# Tuning an antibody Fv against a clostridial ATP synthase subunit

The target is the ATP synthase F1 complex delta/epsilon subunit N-terminal domain-containing protein from Clostridia.

Target sequence: MANMQLTIVTPSGLEYDGEAEFVRVRATTGDVAILPKHIDYAAALGRGRAKIVADGKPREADIDGGMLIVSQDKVEILTSNFLWTE

Starting Fv, with each chain numbered sequentially: VH: QVQLVQSGAEVKKPGSSVKVSCKASGGTFSNHAFSWVRQAPGQGLEWMGGIFPSYGTTNYAQKFQGRVTITADESTSTAYMELSSLRSEDTAVYYCARERTVPAVAGGYLSEGIDIWGQGTTVTVSS VL: QSALTQPASVSASPGQSITISCTGTSSDVGFDLSLSWYQQHPGKAPKLLIFDDYDRPSGVSHRFSGSKSGNTASLTISGLQAEDEADYYCSSYGLDKRWVFGTGTKVTVL

In silico complex, binder last:
């Protein structure tokens, strides 16, 4: 399965830095999924649950606010409100 | 309110084909994926394949690859499923259903569930 | 192709809680994208109860809840009522955009 590079950054530092196969987040306009295919994309994040699949293993987190930035195979999530809900 | 209305019951001979229609009304057709699911008498649900009409992309279960053709006509908001080389074990109720879709970056879609179901179409294959 | 494994039947008395399991291999279930649950009364089309592992559509009772761990998903029906007597199916959805249904569970209210 193809992979993307995912970084999740809070004021406290990196919450995630690694490869991912799938990312879904709540943008202010609704849920959006990011796959390892390349286009530039940016969105404001709303309040919601994120799902991340890496190495075939799903993880979930709560995110409230921030920015999603997608550039080629790199995905950045910048948020001050992040909590893994594993 | 979105409704899916399917074509009527059919009786077919082995070796023939059947084409079932599924017309969507009361909502959008183009921005959703549609699935076809069958259920033989006394049996469980079996996914056959699906289509996303505005992208024209289809996906088939391996069991039906080569026998099933799924199409859509956006101008009439209608999806179609055609199953060829019918056998007696193809006797079933055939459902069309609209998927709960989520847009994906890079122009795709993903789905979270199958939320709107047609009434079903009974196809009986007998000699 | 392959189906997700569910118990063939589950029964309980009104007011009790039941849990229906849905199990597959790592390639079929669980940690793909989403797991959903459907209720089907005799002669009727299926109805979506749970989507995206845990979420209820509008109009579905909070008595229905979903959970998932590893290769096993579960549907819990609390406060069992007579109208809950039906067949229940799980289904998984993967990155290949394919659905796989479970074998189905008949729930009987005693």
């Amino acid at each position: 399965m193809a992979n993307m590079q995912l970084t999740i950054v809070t004021p406290s530092g990196l919450e995630y830095d690694g490869e991912a196969e799938f990312v879904r987040v709540r943008a202010t306009t609704g849920d959006v999924a990011i796959l390892p295919k390349h286009i530039d994309y940016a969105a404001a994040l709303g309040r919601g649950r994120a799902k991340i699949v890496a190495d075939g293993k799903p993880r979930e987190a709560d995110i409230d606010g921030g920015m999603l930035i997608v550039s080629q195979d790199k995905v950045e999530i910048l948020t001050s409100n992040f909590l893994w809900t594993e | 309110q979105v409704q899916l209305v399917q074509s009527g019951a059919e009786v077919k001979k082995p070796g023939s084909s059947v084409k079932v229609s599924c017309k969507a009304s009361g909502g959008t057709f183009s921005n959703h994926a549609f699935s076809w699911v069958r259920q033989a008498p006394g049996q469980g649900l079996e996914w056959m394949g699906g289509i996303f009409p505005s992208y024209g992309t289809t996906n088939y279960a391996q069991k039906f690859q080569g026998r099933v053709t799924i199409t859509a006509d956006e101008s009439t908001s209608t999806a179609y499923m055609e199953l060829s080389s019918l056998r007696s074990e193809d006797t079933a109720v055939y459902y069309c259903a609209r998927e709960r879709t989520v847009p994906a970056v890079a122009g795709g879609y993903l789905s979270e569930g199958i939320d709107i179901w047609g009434q079903g179409t009974t196809v009986t294959v007998s000699s | 192709q392959s189906a997700l494994t569910q118990p063939a039947s589950v029964s309980a008395s009104p007011g009790q809680s039941i849990t229906i399991s849905c199990t597959g291999t790592s390639s079929d279930v669980g940690f793909d994208l989403s797991l959903s649950w459907y209720q089907q009364h005799p002669g009727k089309a299926p109805k979506l109860l749970i989507f995206d592992d845990y979420d209820r559509p509008s109009g579905v009772s909070h008595r229905f809840s979903g959970s998932k761990s590893g290769n096993t998903a579960s549907l819990t029906i609390s406060g069992l009522q007579a109208e809950d007597e039906a067949d229940y199916y799980c289904s998984s959805y993967g990155l290949d955009k394919r659905w796989v249904f479970g074998t189905g569970t008949k729930v009987t209210v005693l």

Every structure here is computed, and every statement about binding is inferred from those predictions, with nothing measured.

## Heavy CDR3 and light CDR2

What does heavy G108D, in CDR3, do to the starting design? Predicted affinity rises. The starting Fv cannot be placed reliably on the target, whereas the mutant settles into a pose with heavy D108 against target L35. Aspartate adds a side chain and allows less backbone freedom than glycine, so it may help to set the loop's shape. This mutant becomes the running best.

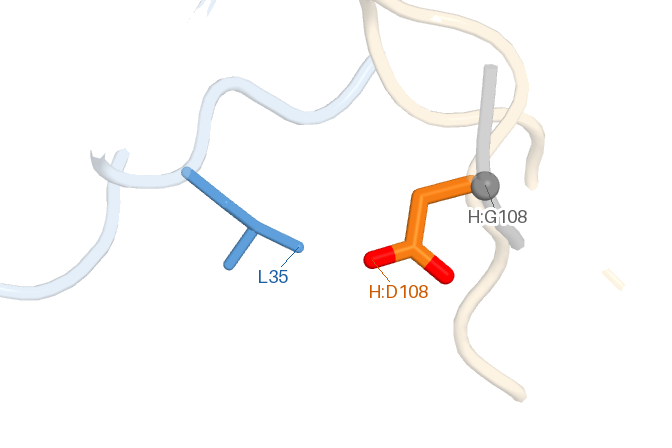
Heavy G108D beside target L35, with the old side chain in gray, the new one in orange and target residues in blue. Dashes in these pictures mark polar contacts in a single prediction; the description keeps to bonds found in a majority of the models.

How does the running best respond to heavy V105F together with light D52G? Predicted affinity falls sharply. Heavy V105 makes a backbone-to-backbone hydrogen bond with target A33 and rests against target H38 and Y41. Light D52 forms salt bridges with target R24, R49 and K51. The mutant has no dependable binding mode and is dropped. Phenylalanine may crowd the valine's site, and glycine leaves the basic cluster without that partner, but either could be responsible.

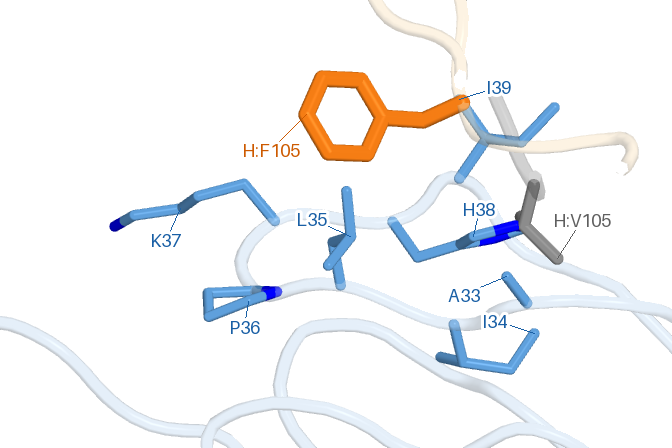
Heavy V105F with the target stretch from A33 to I39.

What happens with two new prolines, heavy A104P and heavy E112P? The pair is predicted to be very harmful. In the running best, heavy A104 touches target A33, and heavy E112 pairs with target R24 despite lying near the acidic target D31. The mutant's placement is uncertain. Proline cannot supply that salt bridge, and its ring may bend the loop unfavorably at either position.

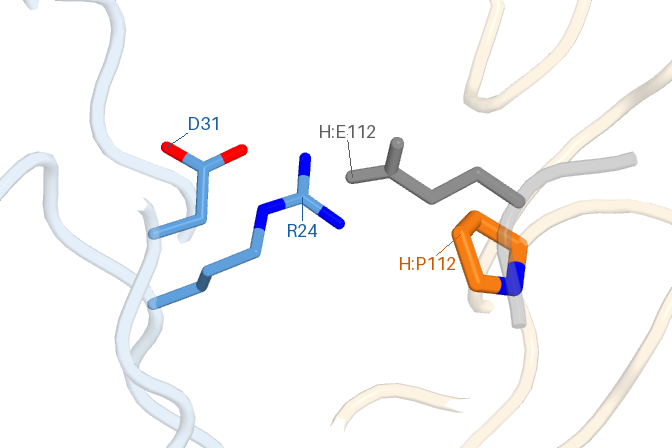
Heavy E112P with target R24 and D31.

What is the effect of light D55Y alone? It brings a predicted loss. Light D55, in CDR2, forms a salt bridge with target R49, and with tyrosine there the complex is no longer modelled with confidence. Since nothing else changes, the likely lesson is that an aromatic ring is a poor replacement for the negative charge here.

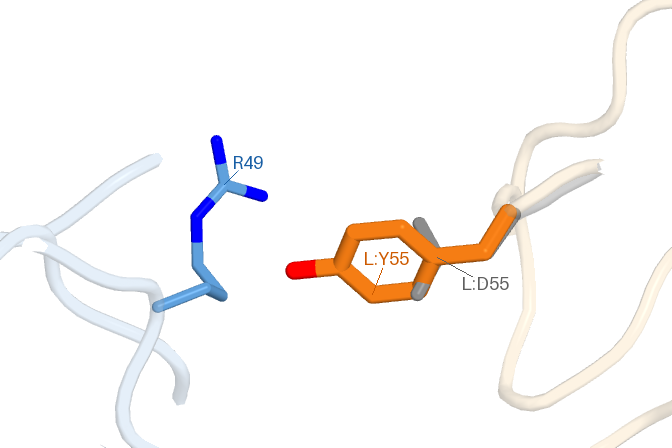
Light D55Y with target R49.

How do heavy L110I and light Y54R fare together? Predicted affinity is much higher. Heavy L110 lies against target F22, and isoleucine keeps that contact while also reaching target L35. Light Y54 leans on target R49, whereas arginine bridges to target E60 and E86, apparently outweighing its closeness to the positive R49. Elsewhere, heavy A104 now meets target L35 and light F31 meets target G56. Packing and charge pairing may both contribute, and both substitutions join the running best.

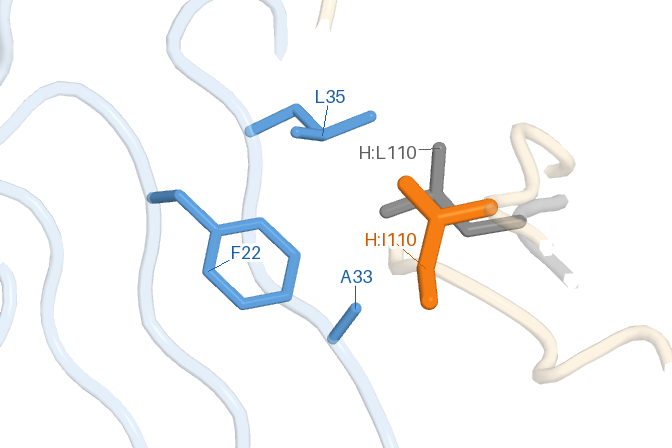
Heavy L110I with target F22, A33 and L35.

What if heavy D108G and light R54Y restore two starting residues while heavy I110 stays? The result is a large predicted loss. Glycine makes no consistent contact where aspartate touches target L35, and tyrosine returns to target R49, giving up the bridges to target E60 and E86. Heavy I110 also loses target L35, and heavy V105 loses target I39. The isoleucine's extra reach thus seems to depend on its surroundings, and neither reversion is kept.

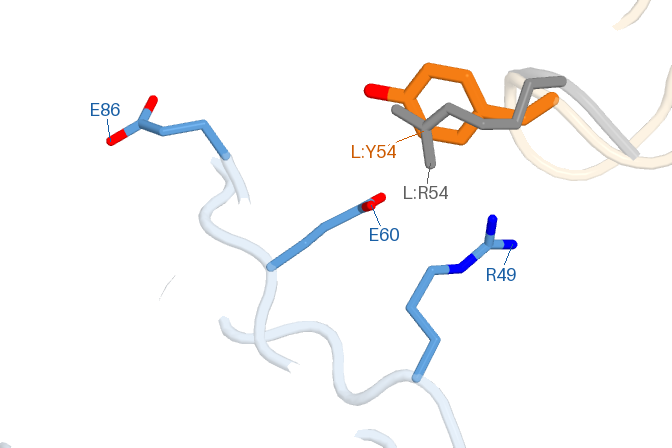
Light R54Y with target R49, E60 and E86.

## The light-chain loops and their heavy-chain neighbors

Where does heavy P103L lead when combined with light L33M, in CDR1? It is predicted to destabilize the complex greatly. Yet heavy L103 retains the proline's backbone hydrogen bond with target A33. Light M33, like the leucine, sits against target F22 and keeps a backbone hydrogen bond to target K51. The contacts do not explain this loss, and the running best stands.

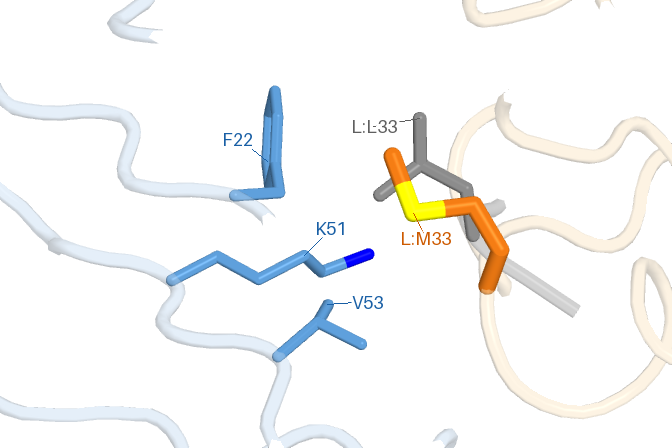
Light L33M with target F22, K51 and V53.

What comes of heavy G107D with light D53W? The pair is predicted to be helpful. Heavy position 107 has no lasting target contact as either residue. Light D53 bridges to target K51 but sits near the like-charged target E60. Tryptophan instead hydrogen-bonds to E60 and lies against both it and target E86. There is an apparent cost, as light D52 loses its bridge to target R49 and ends up near target E60. A broad, neutral hydrogen-bond donor plausibly suits this acidic patch, although heavy D107 could act indirectly. Both substitutions are carried forward.

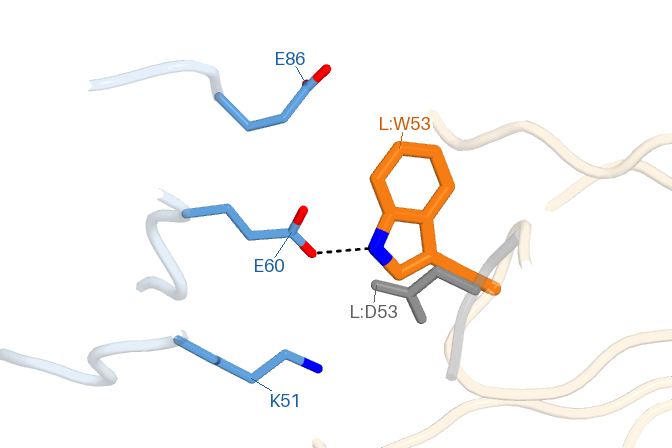
Light D53W with target K51, E60 and E86.

How does the new running best take light F31N and light W53E? Predicted affinity is lower. Light F31 only grazes target P58, and asparagine rests on target G56 instead. Light E53 gives up the tryptophan's contacts with target E60 and E86 and merely brushes target K51. Returning an acid to this acidic neighborhood is the likelier cause, though the two changes are not separated.

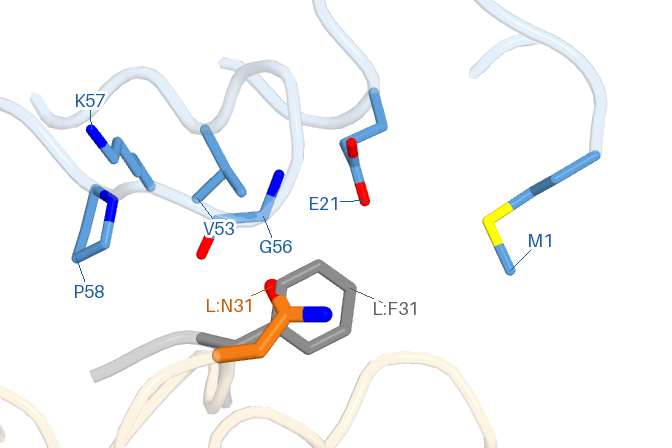
Light F31N with target E21, V53, G56, K57 and P58.

What about two tyrosines, light L33Y and, in CDR3, light L95Y? They are predicted to destabilize the complex. Both leucines touch target F22, as do both tyrosines, and light Y95 adds target L35. However, light Y33 lies against target K51 without the earlier backbone hydrogen bond. Heavy A104 loses target L35, and light W53 loses its hydrogen bond to target E60 and its contact with target E86. The larger rings may shift the fit elsewhere, and the leucines stay.

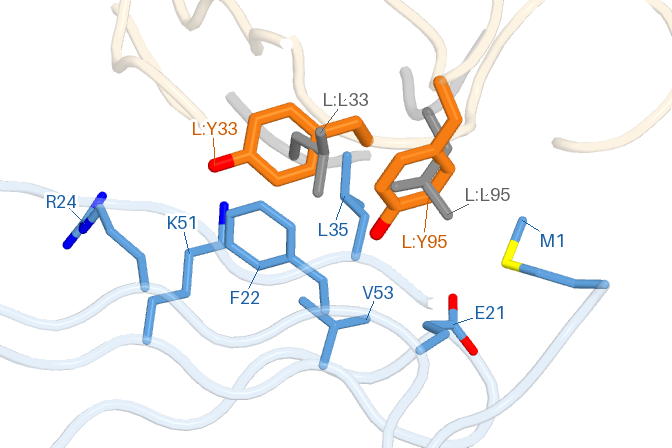
Light L95Y and L33Y with target residues including F22, R24, L35 and K51.

## Along heavy CDR3 and across to the acidic patch

What follows from enlarging adjacent residues with heavy V105M and heavy A106W? Predicted affinity falls steeply. Methionine keeps the valine's backbone bond to target A33 and its contact with target Y41, adding target V32, I34 and I39. Heavy A106 touches target K37 and I39, while tryptophan retains only I39. Light D52 also regains its bridge to target R49. The contacts alone hardly account for so large a loss, though the added bulk may strain the loop.

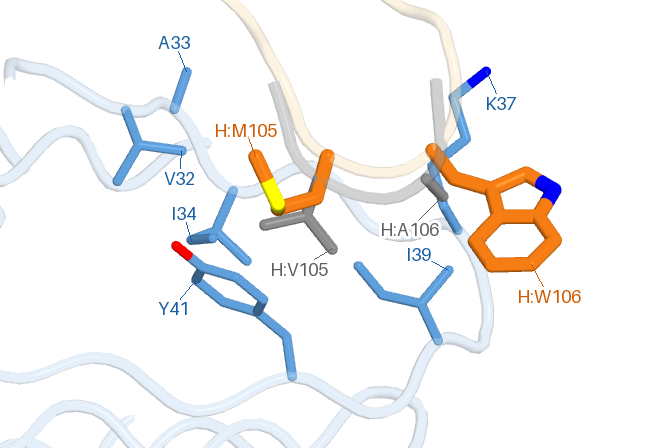
Heavy V105M and A106W with target V32, A33, I34, K37, I39 and Y41.

How does heavy A106S behave alongside light R54Y? This mutant is predicted to be strongly harmful. Serine trades the alanine's packing for a hydrogen bond to the backbone of target I39. Light Y54 just skims target R49 and E60, so the arginine's salt bridges are gone. Light W53 also loses its hydrogen bond to target E60 and its hold on target E86. The weakened light CDR2 contacts are a plausible cause, leaving the serine's own effect unknown.

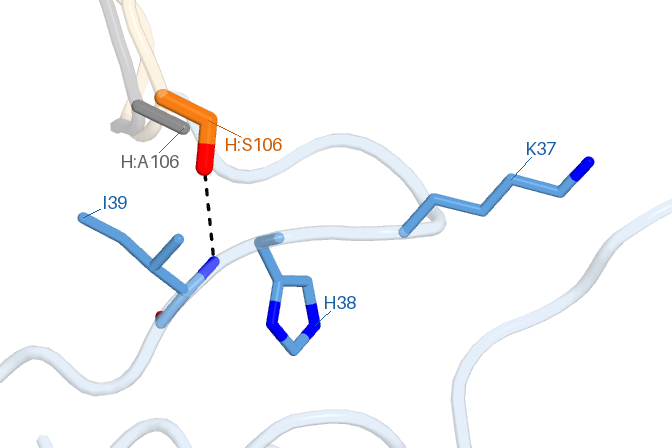
Heavy A106S with target K37, H38 and I39.

What does the charge reversal light R54D do together with heavy P103L? Predicted affinity is far lower. Aspartate puts a negative charge near target E60, where arginine forms a salt bridge, and light D55 now lies near E60 too. Light W53 meets target P58 but loses its hydrogen bond to target E60 and its contact with target E86. Heavy L103 keeps the backbone bond to target A33, although heavy V102 loses target V32. Repulsion probably contributes, and the missing proline may as well.

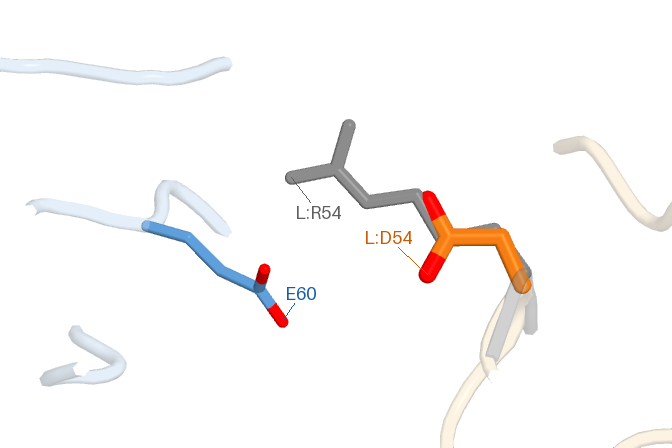
Light R54D with target E60, the old binder laid onto the new pose.

What does heavy P103M do on its own? It gives a predicted loss. The backbone hydrogen bond with target A33 persists and light D52 recovers its bridge to target R49, so the contacts offer no explanation. Proline may hold the loop in a shape ready to pair with the target strand, an inference that also fits both mutants carrying heavy P103L.

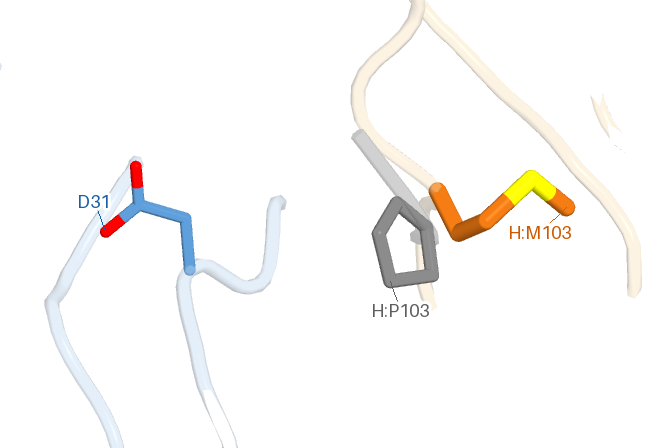
Heavy P103M with target D31.

And how do heavy I110K and heavy E112Q affect the complex? They are predicted to destabilize it severely. Heavy I110 covers the hydrophobic target F22 and L35, and heavy E112 bridges to target R24. The mutant yields no trustworthy pose. Lysine would bring charge onto a nonpolar surface, while glutamine would remove the salt bridge along with any repulsion from target D31. Either could drive the loss, and neither is kept.

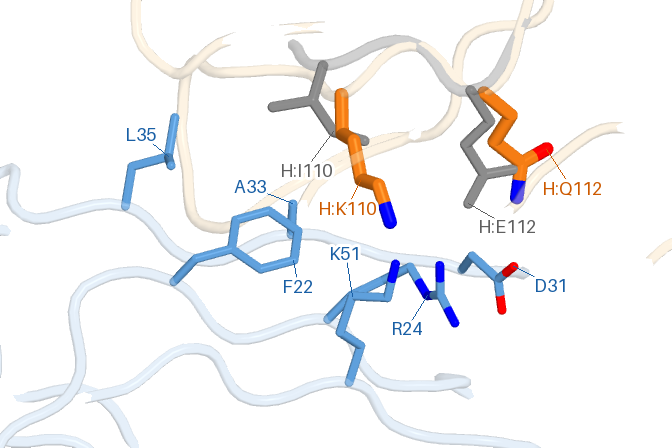
Heavy I110K and E112Q laid onto the earlier design's pose, with target residues including F22, R24, D31 and L35.

## The whole interface

The best design overall carries heavy G107D, G108D and L110I with light D53W and Y54R. Its predicted affinity is far higher than that of the starting Fv, and its interface is modelled with confidence.

Final sequences: VH: QVQLVQSGAEVKKPGSSVKVSCKASGGTFSNHAFSWVRQAPGQGLEWMGGIFPSYGTTNYAQKFQGRVTITADESTSTAYMELSSLRSEDTAVYYCARERTVPAVADDYISEGIDIWGQGTTVTVSS VL: QSALTQPASVSASPGQSITISCTGTSSDVGFDLSLSWYQQHPGKAPKLLIFDWRDRPSGVSHRFSGSKSGNTASLTISGLQAEDEADYYCSSYGLDKRWVFGTGTKVTVL

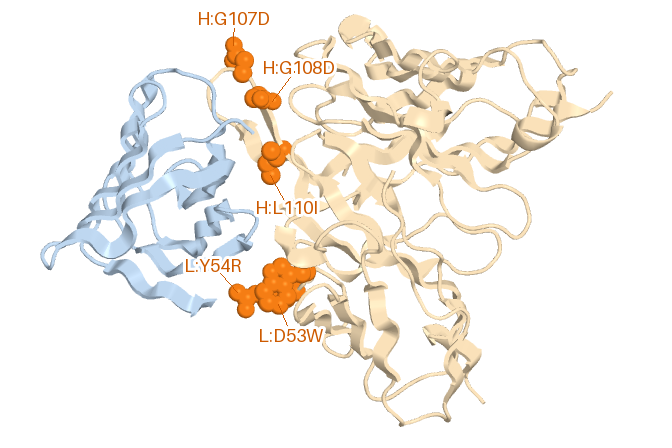
The final complex, with the target in pale blue, the binder in pale orange and side chains that differ from the start as orange spheres.

The predictions favor a heavy CDR3 that pairs its backbone with target A33 through P103 and V105, with proline retained and compact side chains at 104 to 106. They favor aspartate at heavy 108, which in the final complex touches target L35 and bridges to target K37. Around target F22, they favor the aliphatic side chains of heavy I110, light L33 and light L95.

On the charged surface, the predictions favor acids at heavy 112, light 52 and light 55, facing target R24, K51 and R49. Toward target E60 and E86, they favor tryptophan at light 53 and arginine at light 54. Most of these preferences rest on paired substitutions, and only heavy 103, heavy 108 and light 55 are tested alone. The changes to avoid, as modelled, are removing those charge partners, putting acids at light 53 or 54, adding charge or large rings beside target F22, and building bulk or extra prolines into heavy CDR3.